Engineer: The target is beta-L-arabinobiosidase (hypBA2) from Bifidobacterium longum: TNVDSASKSTTNVAKDADVTGTTYAEKDTNYPAKNAVDGKTVMESFWGTKGSENKTDTLNIKFKDGKQKIDDIRLYFYQSSSSQTISGYAEPANYKLEYQKDDGTWAPIADQVRTPNYAGANYNRIQFTPVETTTIRVTFTPQAGMAVGVKEIEAYNT

The starting antibody Fv is: VH: QVQLVQSGAEVKKPGASVKVSCKAFGYTFTGHYLHWVRQAPGQGLEWVGWINPNSGDTNYAQKFQGRVTMTRDTSISTAYMELSRLRSDDTAVYYCARVRWGYEAFDIWGQGTMVTVSS VL: DIQMTQSPSSVSASVGDRVTIACRASQSISSYLNWYQQRPGKAPQLLIYAASSLQSGVPSRFSGSGSGTDFTLTINSLQPEDFATYYCQQSYYTPWTFGGGTKLEIK

Backbone model:
């Protein structure tokens, strides 16, 4: 299952990124924003938004190594199930991807191909025309009655 | 060649329901969201909601929650919007429109379907 | 819900004129601001997305600018086909909302 990963770029520039500016994390729990950038593709921890009063919540990712060229973002969502003790989490209803321009303003990452084209439980790949930026952010709209859990966000130049 | 073709005009009485169809041509139906937007005569545009044709997931403006149902039939590349318990202020042209990922804008619109609600 | 305030509500102009239309959001919408043109009896058509990006096939005399809460559509050197109603629309928060429209009429 790892044959394709061995033949491609392995530099995940989001690993250990500064997540300051993330709008919320479930309080008094083990679900802080840094869990989304610990570099693990098989996730046992996640950033969780349960209890948020915000209509949407934003995960902010400032790359530790400064400006990067990226064209490939991967999102890994946590989903509650009957076999899991952590309840109230499901994939988001929608998510928006933005990059920060040199002047400090934000722009949508246009020209996206999403695989799958809905928020899937474990792995979502978003490919786009490359952008050069220090910072990306992802804004999540939760499903009604649910919260969003992000196991990992990765960013690549492929 | 890319287009959305909607069903014909409807005249309804208050309390009835209407179901408008929107058939997609020239692109992969399940690859993009479809939204519904309406426009009362002489008025501006109002968002009704969206459907993801691949998953069937929907999101409705609160104003329409409980009265609108959006569905699709992927085998014929067609989306539907049903609005129930119609009242005279539901009289409008109803548009379907496509939104591509990352653009978050209505890049292709159907021709519109006039729904008239009169007693 | 995000209120989109569009001004002016109408403008009278001549072929060749430069026209600007303003759109203000009640809170920040980043750059998720779109502009549409609607001719009488027709569906709207996308002109500008992401505040300043020109939709394919739209003439370069149309341009958009702004971010956050204040946005502008500019039409340089008006042509006869530009006399229509223009709407701004935000796509950052659901429900997606439109400005009230600006009717551009020939002088």

Where do they meet?

Analyst: The heavy chain sits at target D111, Q112, R114 and N117, the light chain at K55, K96, E98, W106 and P108. Numbering is sequential along each chain, and residues not marked heavy or light are the target's. All structures and outcomes here are computed, not measured.

Engineer: What about heavy W50→L + heavy N52→Q + light Y32→P + light T94→Q?

Analyst: Heavy W50 grazes A93, heavy N52 and light T94 hydrogen-bond to N117 and K55 respectively, and light Y32 lies against K96, E98 and P108. The predicted loss is large, leaving no reliable pose. Losing the tyrosine ring may contribute, but no substitution is isolated.

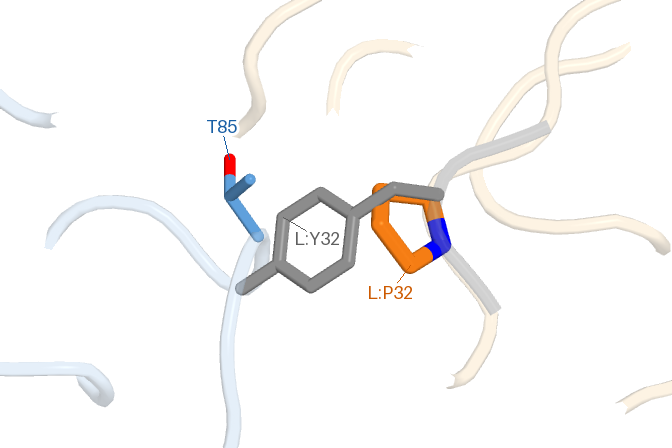
Light Y32→P near target T85, with the old side chain gray, the new orange and the target blue. Dashes in these pictures mark polar contacts in a single prediction; the description keeps to bonds found in a majority of the models.

Engineer: Heavy Y33→W + heavy E104→D?

Analyst: The tyrosine brushes A93, N94 and N117, the glutamate K96. This mutant suffers a large predicted loss, with no dependable pose to explain it.

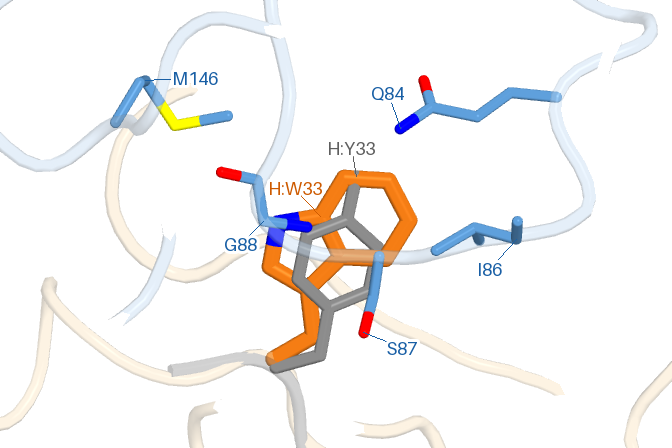
Heavy Y33→W with target Q84, I86, S87, G88 and M146.

Engineer: Heavy G31→Y + heavy E104→D?

Analyst: The originals skim N117 and K96 respectively. Again a large loss is predicted, and the placement is too uncertain to interpret. The start remains the current lead.

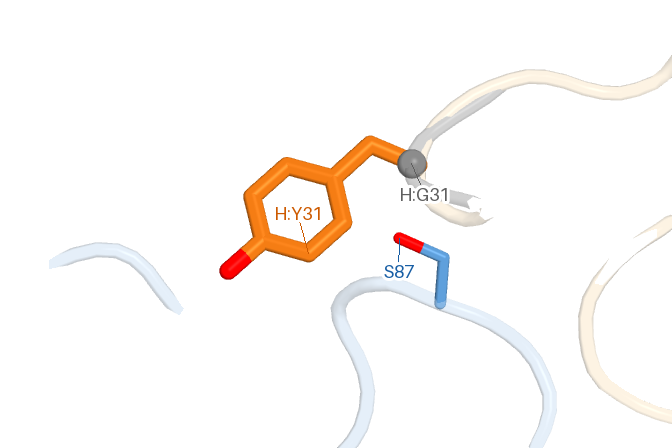
Heavy G31→Y near target S87.

Engineer: Heavy Y33→A + light Q27→E + light S53→R + light Y92→W + light T94→Y?

Analyst: Light Y92 rests on K96 and light T94 bonds to K55; the others touch little or nothing. A predicted gain makes this the current lead. Light W92 covers K96 and T139, with a backbone hydrogen bond to K96. Light R53 meets A110, and unchanged light Y93 meets K55 and T56. Broader packing may help, though the credit belongs to the set.

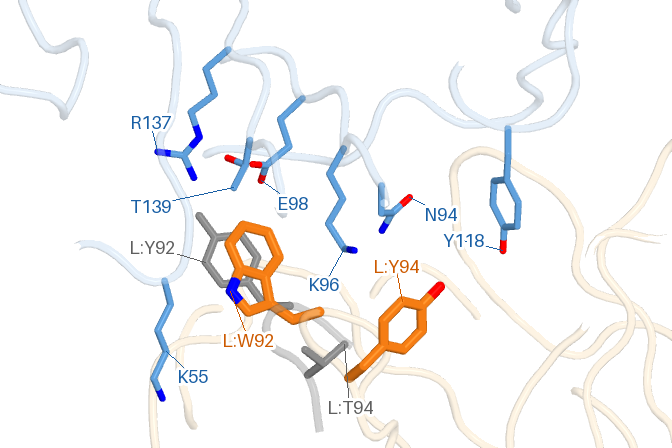
Light Y92→W + light T94→Y with target K55, N94, K96 and T139.

Engineer: Heavy W50→L + heavy G102→Q + heavy Y103→M?

Analyst: The tryptophan has no steady contact, the glycine grazes P108, I109 and Q112, and the tyrosine grazes D111. The prediction hardly moves, so the current lead stays. Heavy Q102 packs against Q112 while light Y93 leaves T56, perhaps an even trade.

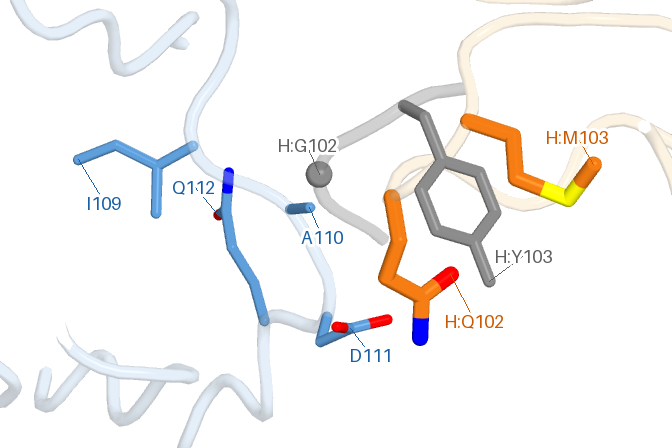
Heavy G102→Q + heavy Y103→M beside target I109 through Q112.

Engineer: Heavy N54→Y + heavy E104→D?

Analyst: The old residues lightly touch N117 and N94 respectively. It is a predicted tie, and neither is kept. Heavy Y54 lies on Y118 and heavy D104 forms a salt bridge with K96, so the contacts leave the tie unexplained.

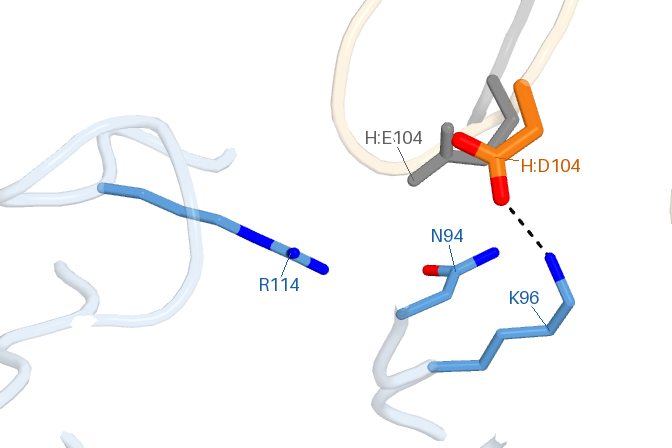
Heavy E104→D with target N94, K96 and R114.

Engineer: Heavy A33→G + heavy D57→N + heavy E104→D?

Analyst: Heavy A33 skims Y118, heavy E104 skims N94, and heavy D57 has no steady partner. With no appreciable change predicted, the current lead stands. Heavy N57 hydrogen-bonds to Q143, and heavy D104 engages N94 and K96. Glycine's flexibility might offset those additions.

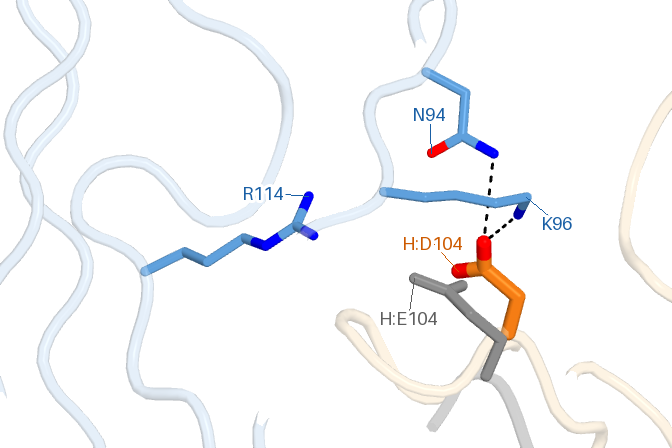
Heavy E104→D beside target N94, K96 and R114.

Engineer: Heavy D57→N + heavy E104→D + light W96→Y?

Analyst: Only the glutamate has even a faint contact, with N94. This mutant brings a predicted gain and becomes the current lead. Target K96 receives both a salt bridge from heavy D104 and a hydrogen bond from light Y96. The bridge also appears in tied mutants, so the added hydroxyl may matter, though it is not tested alone.

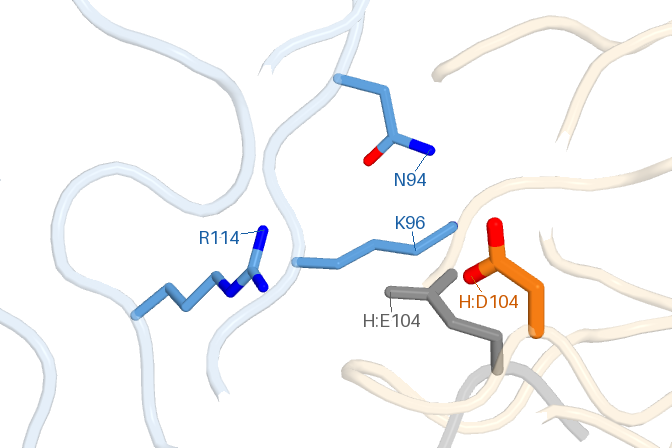
Heavy E104→D shown against target N94, K96 and R114.

Engineer: Heavy N59→I + heavy R100→Y + light Y93→T?

Analyst: Heavy N59 brushes A93, heavy R100 brushes D111, and light Y93 covers K55, T56 and T141. A slight predicted gain carries all three forward. The new side chains touch little, but heavy N57 bonds to Q143 and light Y94 makes a backbone bond to K55, suggesting that neighbours settle better.

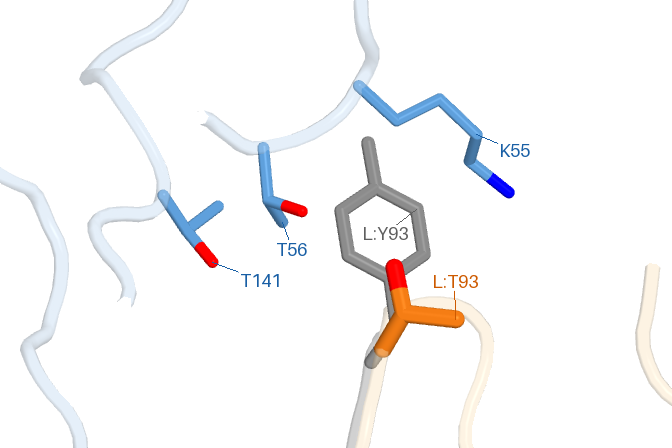
Light Y93→T with target K55, T56 and T141.

Engineer: Heavy I59→N + heavy Y100→W + heavy W101→H + heavy G102→A?

Analyst: Heavy W101 rests on N117. The isoleucine grazes A93, the glycine Q112 and R114, and the tyrosine nothing consistently. The predicted gain is slight, and this becomes the current lead. Heavy H101 spans N117 and Y118, heavy A102 meets Q112, and heavy H32 and heavy Y103 add hydrogen bonds to N117 and the Q112 backbone. The loop plausibly fits this stretch more closely.

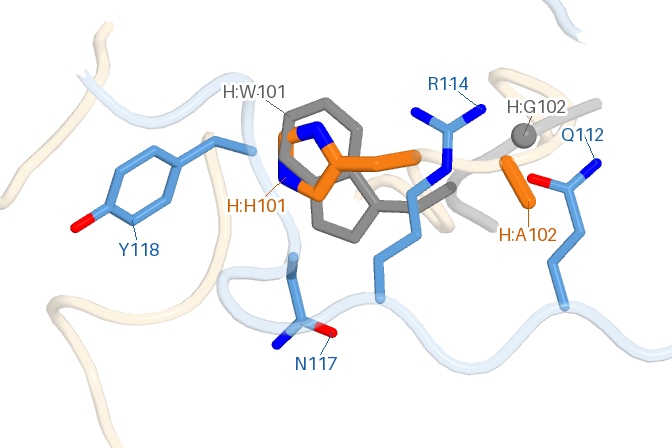
Heavy W101→H + heavy G102→A with target Q112, R114, N117 and Y118.

Engineer: Heavy H32→Y + heavy V99→I + light T93→I?

Analyst: The histidine packs and bonds with N117, the valine lacks steady contact, and the threonine skims K55 and T56. The prediction is level, so nothing is adopted. Heavy Y32 preserves the N117 contacts. Light I93 presses on K55 and T56, but its neighbours lose backbone bonds, possibly cancelling any benefit.

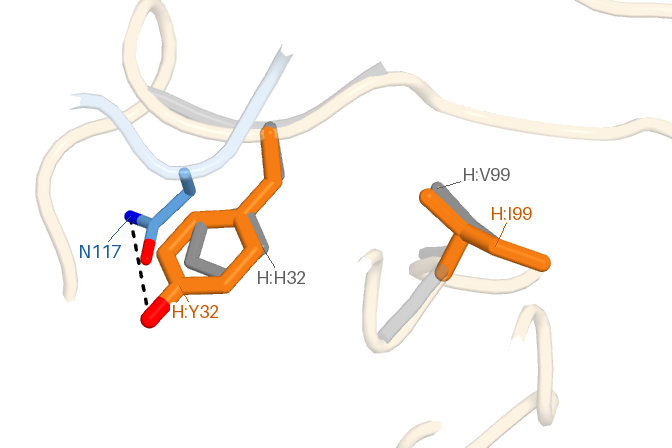
Heavy H32→Y + heavy V99→I with target N117.

Engineer: And heavy H32→Y + heavy V99→I + light T93→D?

Analyst: From those same starting contacts comes a predicted loss. Light D93 forms a salt bridge with K55, yet contacts with N117, A93 and N94 disappear elsewhere. Only light 93 differs from the previous mutant, which implicates aspartate; its charge pairing may shift the interface.

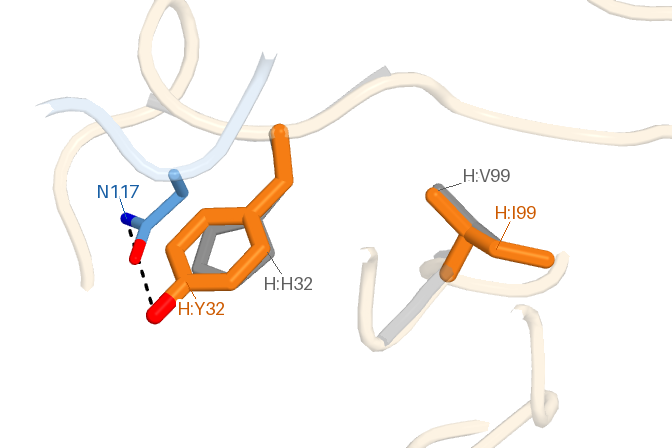
Heavy H32→Y + heavy V99→I shown alongside target N117.

Engineer: Light S31→Y + light S91→Y + light Y94→T?

Analyst: Light S31 touches P108, light S91 makes a backbone bond to K96, and light Y94 engages K55, N94 and T141. A large predicted loss follows, without a trustworthy pose. Tyrosines may crowd the serine sites, but the causes cannot be separated.

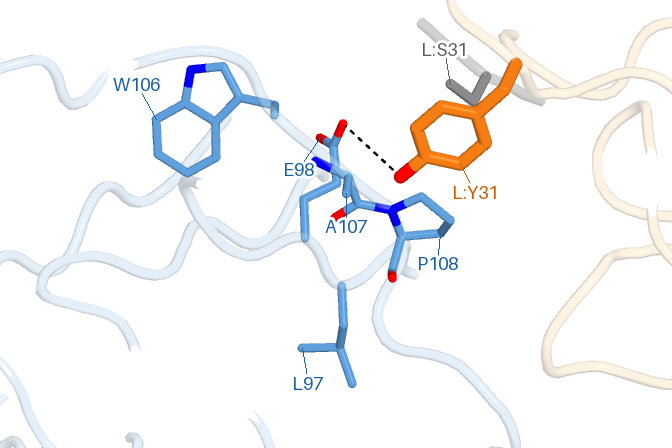
Light S31→Y with target L97, E98, W106, A107 and P108.

Engineer: Heavy H101→N alone?

Analyst: The histidine lies against N117 and Y118. Replacing it causes a large predicted loss. Asparagine keeps both contacts and bonds to the N117 backbone, but heavy Y103 loses its bonds to I109 and D111, and light W92 its bond to K96. A ring here, histidine or the earlier tryptophan, may help position the loop.

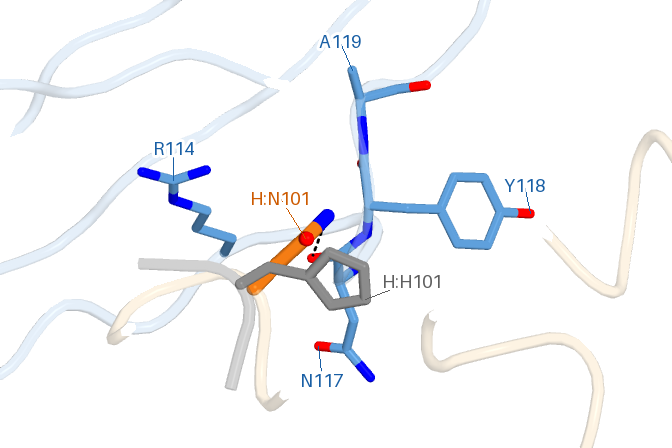
Heavy H101→N with target R114, N117, Y118 and A119.

Engineer: Light T93→Y?

Analyst: Threonine only brushes K55 and T56. The reversal is predicted to be neutral and is not kept. Tyrosine covers both and T141, while the heavy D104 salt bridge and contacts with A93 and L97 drop away, apparently balancing out.

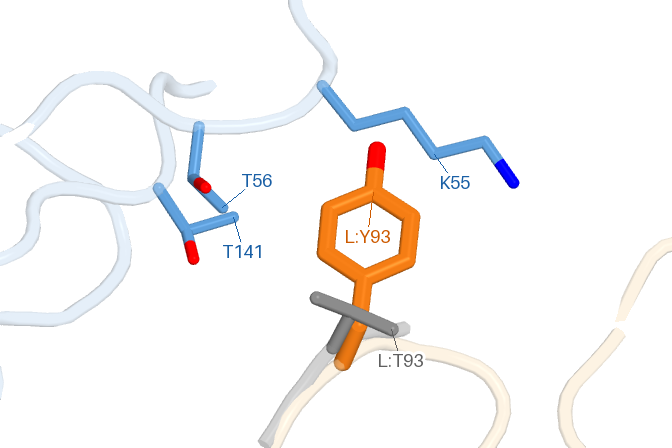
Light T93→Y with target K55, T56 and T141.

Engineer: Which design is best overall?

Analyst: The mutant that introduces heavy H101, a large predicted gain over the start, with a confidently modelled interface: VH: QVQLVQSGAEVKKPGASVKVSCKAFGYTFTGHALHWVRQAPGQGLEWVGWINPNSGNTNYAQKFQGRVTMTRDTSISTAYMELSRLRSDDTAVYYCARVWHAYDAFDIWGQGTMVTVSS VL: DIQMTQSPSSVSASVGDRVTIACRASESISSYLNWYQQRPGKAPQLLIYAASRLQSGVPSRFSGSGSGTDFTLTINSLQPEDFATYYCQQSWTYPYTFGGGTKLEIK

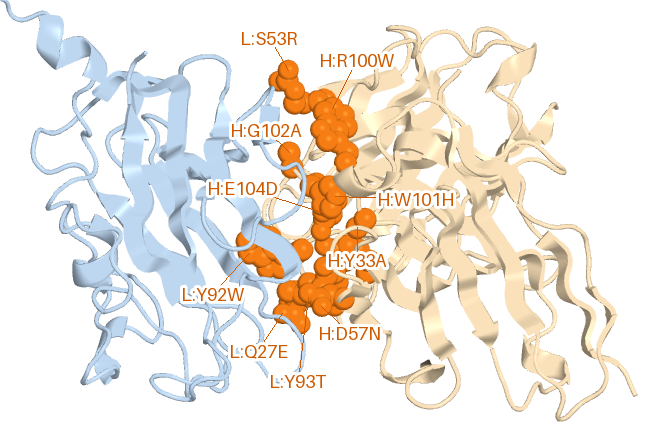
The final complex, target pale blue and binder pale orange, with side chains that differ from the start as orange spheres.

Engineer: What does this target want?

Analyst: The predictions favor surrounding K96 with aromatics at light 32 and 92, backbone bonds from light 91 and 92, and aspartate at heavy 104, whose gain comes in a set including light Y96. Light Y94 holds K55, N94 and T141, while serines at light 30 and 31 meet E98 and P108. Along I109 to Y118, they favor histidine at heavy 101, alanine at heavy 102, tyrosine at heavy 103 reaching the target backbone, and a hydrogen-bonding ring at heavy 32.

They disfavor asparagine at heavy 101 and aspartate at light 93 and, less certainly, proline at light 32 or bulk at light 31 and 91. An added contact tends to bring no predicted gain when established ones are lost elsewhere.